# Mutating a nanobody against an LprI-like protein

The target is a lysozyme inhibitor LprI-like N-terminal domain-containing protein from Acetobacteraceae.

Target sequence: MQIQTVFLLGAASVLCSVPARAADKCPGLTTPEIVACQKQGLDKAQKELERYSAAAEGRIRKSADPEHALADFHAAQQYWKQYQKAECNAAYAAWSDGTIRSSMALACMLRLTHSRTMDIWQMWLTYPDSTPPTLPKPVFINEG

Starting nanobody, numbered sequentially along the chain: EVQLVESGGGLVQAGGSLRLSCVASGITLDDNILAWYRQPPGNERDWVATIFEDEAFYADSVKGRFTVSRDNAKNTLYLQMNSLEPEDTATYYCWDDDRKIWGQGTLVTVSS

Here is the predicted structure of the unmutated complex.
């Protein structure tokens, strides 16, 4: 039937698995060197999250009810850290190879740190009109 | 009445330096998120730098060349601009995020 032929032409694009990406930003290195490179990238991402979080807190201090809003923002950060730890521990435990486990966990932590920084920026550090945001939209490349 | 007044713009040669000031009246700049924006001729207003307490943020195009600072005793925001390039030519505006107000702008022209 021609439907399966058309689907297989479309599915040929879908049948191609995306190559594993855990080491793409730290290429051509041994596993220990990849892990060291990923740790450097994570350190940069965590510092960026701290900078954006501090700016968000500054805006929250100027809100209508800053005590409650700050308390809930801090609680959200604490729950997010717990979520990140649990999620990335599960990724670590899911891999049987001890050498690749660290790379998988670091990639998980980097992705979640980037996502959290983007969420904070979008929620707290933008304007409802066309005014350019006072801090730039976070841009993260898995290169350290 | 609440005002932000920029000053310190002018004509400067490439590689030169300039220091912009933004003096606030009618408000206190303490703890505000304060920023510099610029509008190149014929273009939209772009973000340049932000200061919040002791933290500074910079656009990639100015990082390492520009320094934002404030003096709360003088109620003044500063932008130190070094290693100026012709593409830095713009009207520079200060912005107070708390009050959502702009200054009038000060023109910086960098000649080659």
């Amino acid at each position: 039937m021609q439907i399966q032929t058309v689907f297989l032409l479309g599915a040929a694009s879908v049948l191609c698995s995306v190559p594993a990406r855990a080491a793409d930003k730290c290429p051509g290195l041994t596993t220990p060197e990849i892990v060291a490179c990923q740790k450097q990238g994570l350190d940069k991402a965590q510092k960026e999250l701290e900078r954006y979080s501090a700016a968000a807190e500054g805006r929250i201090r100027k809100s209508a009810d800053p005590e409650h809003a700050l308390a809930d923002f801090h609680a959200a950060q604490q729950y997010w850290k717990q979520y990140q730890k649990a999620e990335c521990n599960a990724a670590y435990a899911a891999w049987s190879d001890g050498t690749i486990r660290s790379s998988m966990a670091l990639a998980c932590m980097l992705r979640l740190t980037h996502s959290r920084t983007m969420d904070i920026w979008q929620m707290w550090l933008t304007y409802p009109d066309s005014t350019p945001p006072t801090l730039p939209k976070p841009v993260f490349i898995n290169e350290g | 009445e609440v005002q932000l007044v920029e000053s310190g713009g002018g004509l400067v040669q490439a590689g030169g330096s300039l220091r912009l000031s933004c003096v606030a009246s009618g408000i206190t700049l303490d703890d505000n998120i304060l920023a510099w924006y610029r509008q190149p001729p014929g273009n939209e207003r772009d973000w340049v730098a932000t200061i919040f307490e002791d933290e500074a943020f910079y656009a990639d195009s100015v990082k390492g060349r520009f320094t934002v600072s404030r003096d709360n005793a003088k109620n003044t925001l500063y932008l130190q601009m070094n290693s100026l390039e012709p593409e830095d030519t713009a009207t520079y505006y200060c912005w107070d995020d708390d009050r959502k107000i702009w200054g009038q702008g000060t023109l910086v022209t960098v000649s080659s």

All structures and binding effects here are computed predictions, not experimental measurements.

## Step 1: F52N

Phe52, in the binder's CDR2, rests against the target's helical residues Ala54, Ala55 and Gly58. F52N replaces its ring with a small polar amide.

The variant is predicted to bind more weakly, so the starting design remains the running best. No reliable pose emerges, but an amide is probably a poor cover for this nonpolar patch.

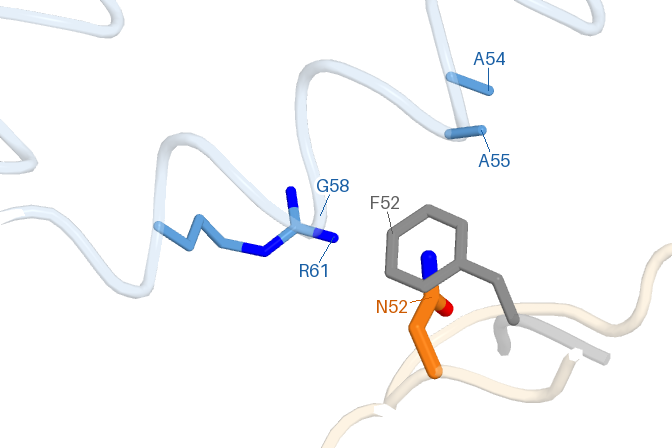
F52N, with the old side chain in gray, the new one in orange, and target residues Ala54, Ala55, Gly58 and Arg61 in blue. In every panel, a dashed line is a polar contact in that particular model; a bond that most other predictions lack is treated as absent in the text.

## Step 2: F52H

F52H puts a smaller, more polar ring where Phe52 meets the same patch.

Predicted binding is about the same, and phenylalanine stays. His52 only grazes the three target residues, while binder Asp97 gains packing against target Thr134. That gain may offset the looser fit.

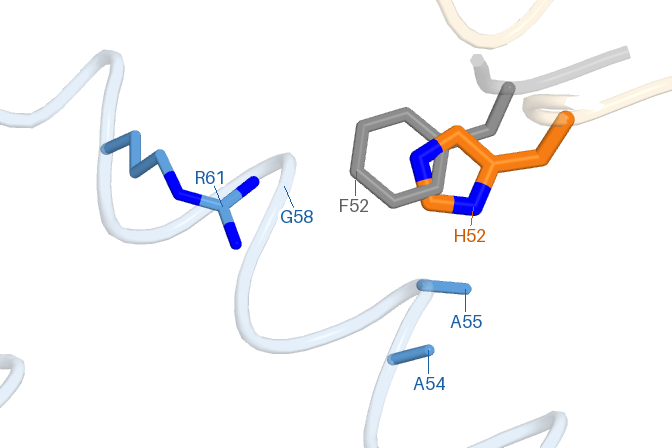
F52H beside target Ala54, Ala55, Gly58 and Arg61.

## Step 3: I33V

Ile33, in CDR1, lightly brushes target Ala55, Arg59 and Thr134. I33V shortens it by one carbon.

This mutant is predicted to bind more weakly and is set aside. Its placement is uncertain, and the faint original contacts do not explain the loss.

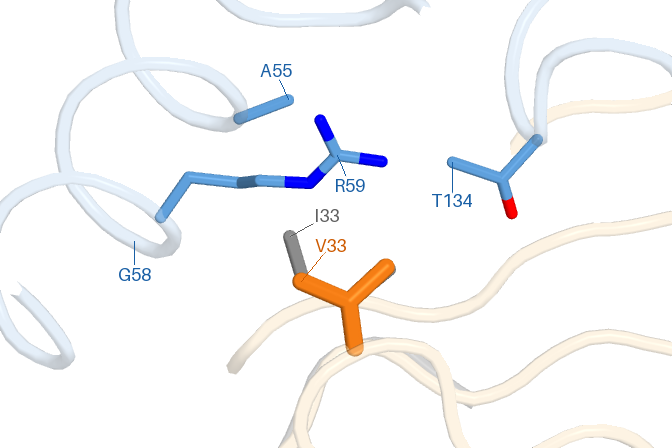
I33V laid onto the earlier design's pose, with target Ala55, Gly58, Arg59 and Thr134.

## Step 4: N32W

Asn32, also in CDR1, hydrogen-bonds to target Lys62. N32W exchanges its amide for a large indole.

Weaker binding is predicted, so Asn32 is retained. The complex cannot be modelled with confidence; the added bulk or the loss of the hydrogen bond could be responsible.

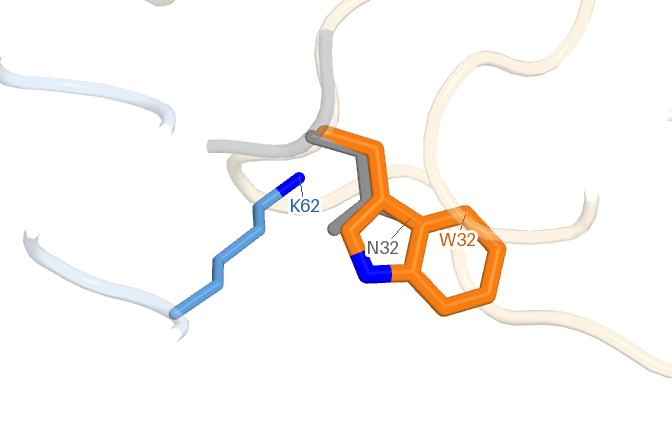
N32W near target Lys62.

## Step 5: D97E

Asp97, in CDR3, forms a salt bridge with target Arg59 and both hydrogen-bonds to and lies against target Tyr127. D97E keeps the charge and adds a methylene group.

The variant is predicted to bind far more tightly and becomes the running best. Glu97 keeps the Tyr127 contacts and adds a hydrogen bond and packing with target Thr134, although this model lacks the salt bridge.

The pose also shifts. Binder Ile33, Phe57 and Trp95 gain packing against target Lys62, Ala55 and Pro132, respectively. Binder Asn32 loses its hydrogen bond to Lys62, and binder Tyr37 loses its hydrogen bond and packing with Pro132. The longer reach to the target's loop probably helps, but so may the reseating of the whole interface.

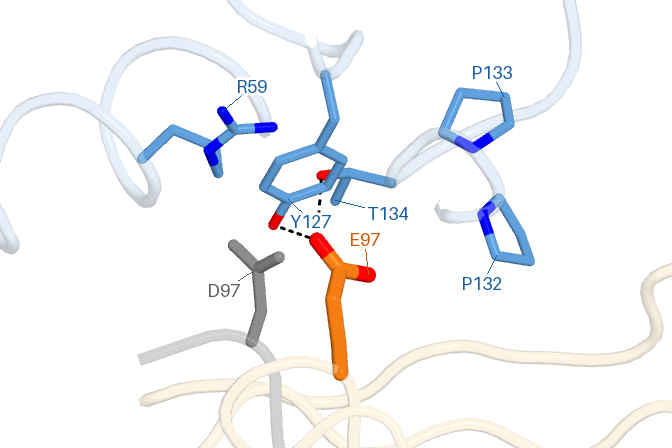
D97E among target Arg59, Tyr127, Pro132, Pro133 and Thr134.

## Step 6: F52L

In the running best, binder Phe52 covers target Ala55 and Gly58. F52L substitutes a smaller side chain that is still hydrophobic.

With leucine, the nanobody is predicted to bind more tightly, making F52L/D97E the running best. Leu52 touches the same two residues, so no new partner explains the gain. A compact aliphatic group may simply fit the helix better.

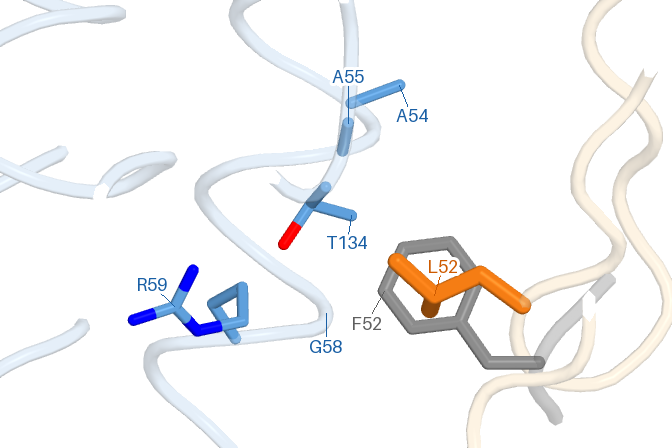
F52L with target Ala54, Ala55, Gly58, Arg59 and Thr134.

## Step 7: N32D

Binder Asn32 now makes only glancing contact with target Lys62. N32D adds a negative charge with little change in shape.

Predicted binding is essentially unchanged, and the mutation is not kept. Asp32 forms no salt bridge and still just skims Lys62, while binder Ile33 loses packing against target Thr134. A nearby opposite charge seems to offer little unless the groups actually pair.

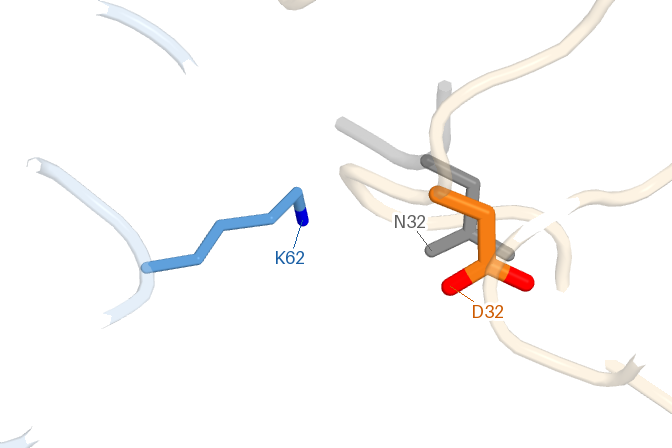
N32D near target Lys62.

## Step 8: D31K

Asp31, in CDR1, engages target Lys62 through a salt bridge and a hydrogen bond from its own backbone. D31K reverses its charge.

The variant is predicted to bind about as tightly as the running best, which keeps Asp31. The salt bridge disappears, but the backbone hydrogen bond survives, suggesting that this side chain contributes little.

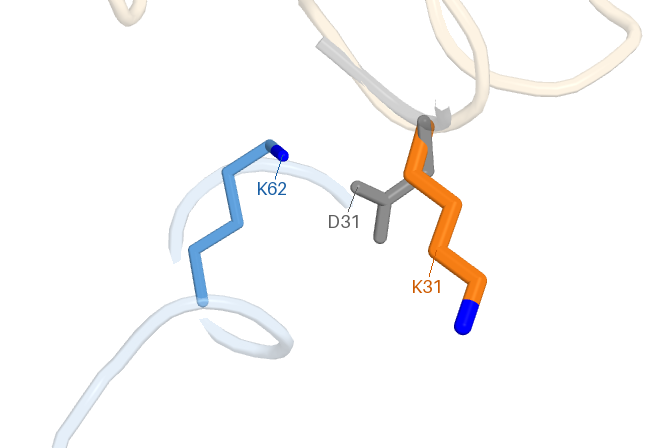
D31K beside target Lys62.

## Step 9: L52I

Binder Leu52 sits against target Ala55 and Gly58. L52I moves the side chain's branch closer to the backbone.

Tighter binding is predicted, and Ile52 joins Glu97 in the running best. The packing partners are again the same. Isoleucine, being more conformationally restricted, may match the shallow surface more closely, though the contacts cannot establish this.

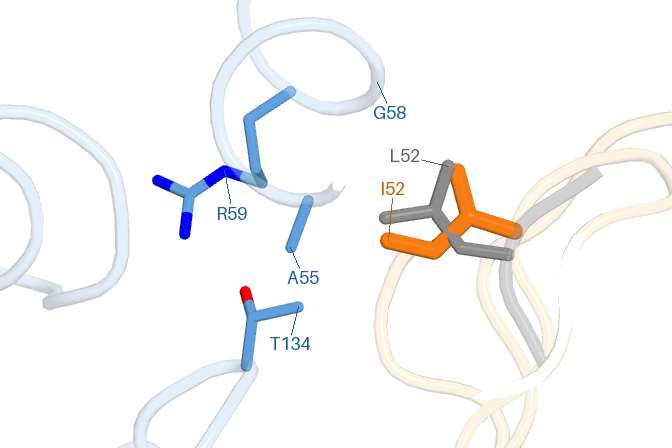
L52I with target Ala55, Gly58, Arg59 and Thr134.

## Step 10: F57W

Phe57, in CDR2, spans target Arg51, Ala54 and Ala55 on the helix and Leu135 in the loop. F57W enlarges its ring system.

The predicted affinity holds steady, so Phe57 stays. Trp57 keeps those partners and adds a hydrogen bond to the Arg51 backbone. The bond may only repay the cost of removing water from its polar groups.

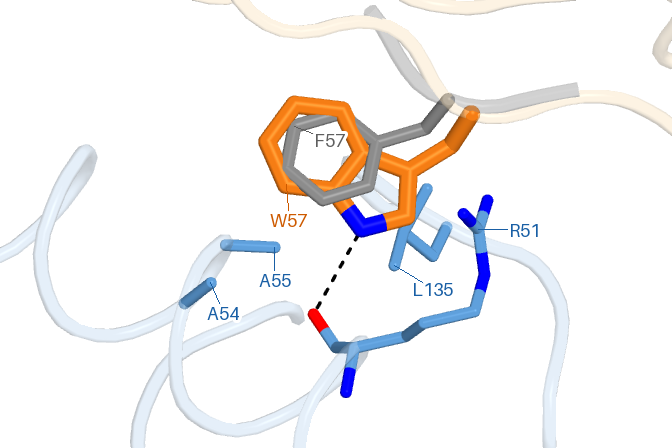
F57W among target Arg51, Ala54, Ala55 and Leu135.

## Step 11: F57L

F57L replaces the same ring, lying between the target's helix and loop, with a smaller aliphatic group.

This design is predicted to bind more weakly and is dropped. Leu57 reaches target Arg51 and Leu135 but no longer packs against Ala54 or Ala55, and binder Lys100 loses a hydrogen bond to target Thr131. Unlike position 52, this site appears to need the breadth of a ring.

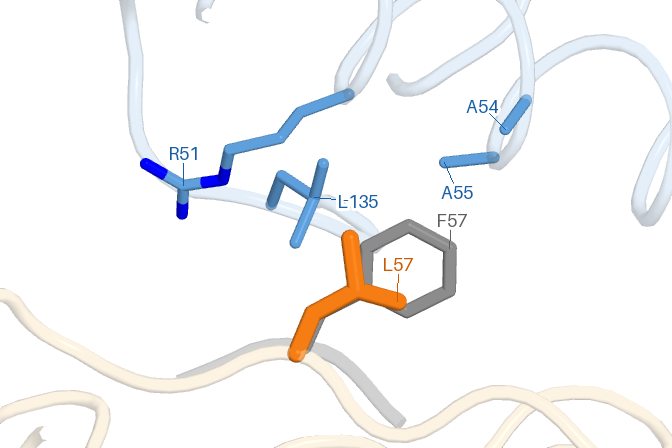
F57L among target Arg51, Ala54, Ala55 and Leu135.

## Step 12: F57Y

F57Y adds a hydroxyl to the ring that contacts target Arg51, Ala54, Ala55 and Leu135.

No appreciable change in binding is predicted, and the running best stands. Tyr57 gives up packing with Ala54 but hydrogen-bonds to the Ala55 backbone. All three aromatic residues fare alike, which suggests that ring coverage matters more than an extra hydrogen bond.

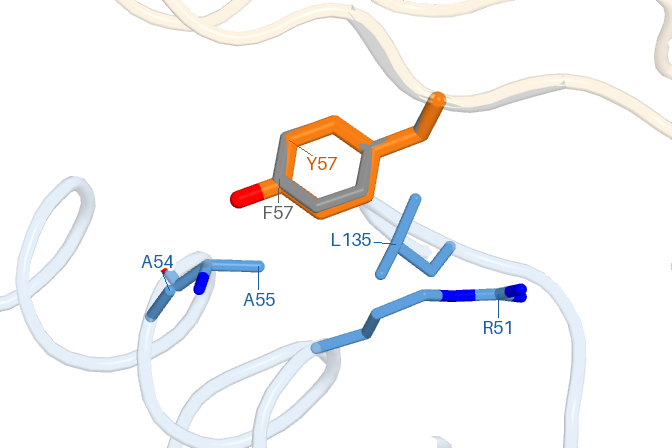
F57Y, with the old binder laid onto the new pose, beside target Arg51, Ala54, Ala55 and Leu135.

## Step 13: D98L

Asp98, in CDR3, lies against target Lys62 and forms a salt bridge with it. D98L substitutes an uncharged hydrocarbon with similar branching.

The mutant is predicted to bind far more weakly, so Asp98 remains. Without a dependable pose the cause is uncertain, but losing the charge pair is a likely one. Comparison with D31K suggests that salt bridges to the same lysine can differ greatly in value.

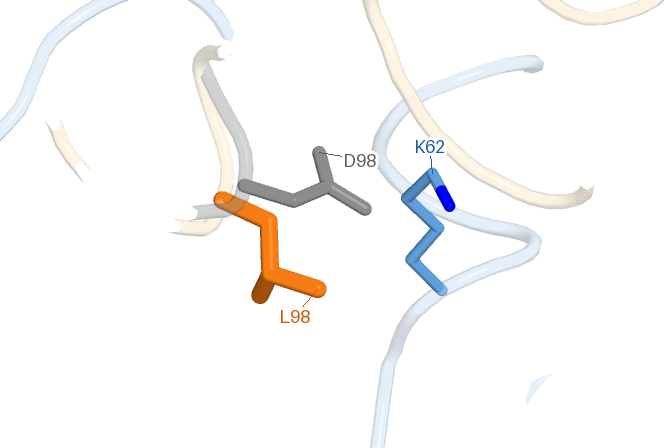
D98L laid onto the earlier design's pose, with target Lys62.

## Step 14: E55Q

Glu55, in the binder's CDR2, makes marginal contact with target Ala54. E55Q removes its charge while preserving its size.

Predicted binding stays about level, and the mutation is not carried forward. Gln55 is just as peripheral, which probably explains why the charge matters little.

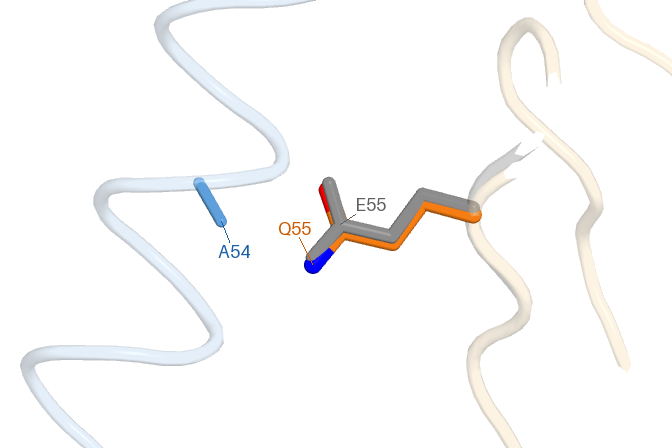
E55Q near target Ala54.

## Step 15: E97N

In the running best, binder Glu97 forms a salt bridge with target Arg59, alongside its hydrogen bonds and packing with Tyr127 and Thr134. E97N shortens and neutralizes it.

The variant is predicted to bind much more weakly, and Glu97 is kept. Asn97 holds on to Tyr127 alone, and new packing between binder Trp95 and target Thr131 does not compensate. Since aspartate also trails glutamate, reach probably matters, although this mutation cannot separate length from charge.

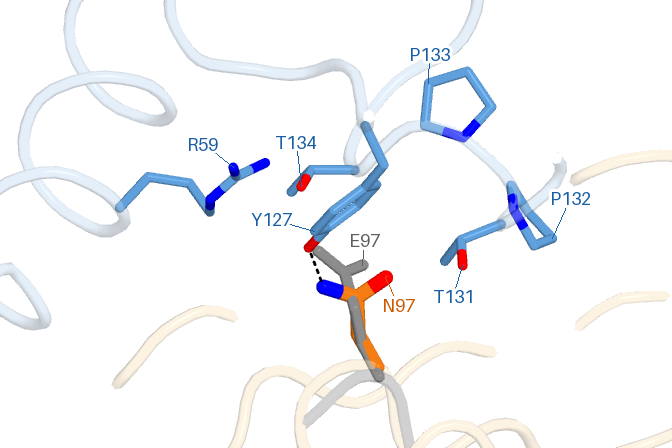
E97N among target Arg59, Tyr127, Thr131, Pro132, Pro133 and Thr134.

## The final design: F52I/D97E

The best design overall carries F52I/D97E. It is predicted to bind far more tightly than the starting nanobody, and its interface is modelled with confidence.

Final sequence: EVQLVESGGGLVQAGGSLRLSCVASGITLDDNILAWYRQPPGNERDWVATIIEDEAFYADSVKGRFTVSRDNAKNTLYLQMNSLEPEDTATYYCWDEDRKIWGQGTLVTVSS

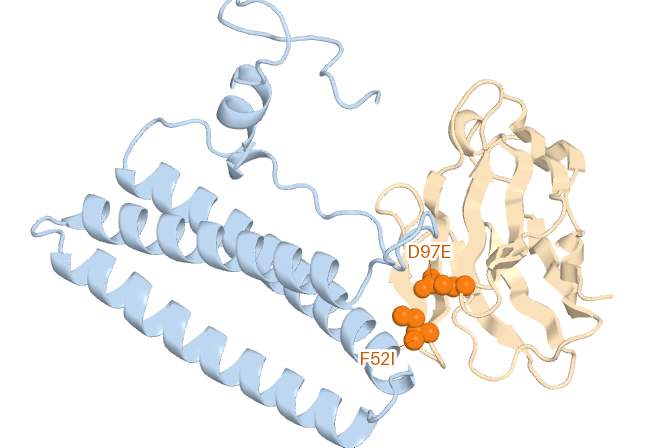
The final complex, with the target in pale blue, the binder in pale orange and the F52I/D97E side chains as orange spheres.

## What this target wants from a binder

The predictions favor a binder that engages both the target's helical face, from Arg51 to Lys62, and its loop, from Tyr127 to Pro136. The largest effects arise in CDR3, where Glu97 links target Arg59 to Tyr127 and Thr134, and Asp98 pairs with target Lys62. In CDR2, they favor a compact hydrophobic residue at position 52, preferably isoleucine, and an aromatic ring at 57. The final model also has salt bridges from binder Glu53 and Lys100 to target Arg61 and Asp129, respectively, but their importance is untested.

The predictions argue against replacing the acids at binder positions 97 and 98 with neutral residues, and against asparagine at 52 or leucine at 57. Valine at 33 and tryptophan at 32 are also disfavored, at least in the starting design. Charge changes at 31, 32 and 55, and extra hydrogen bonds from 57, bring no predicted gain.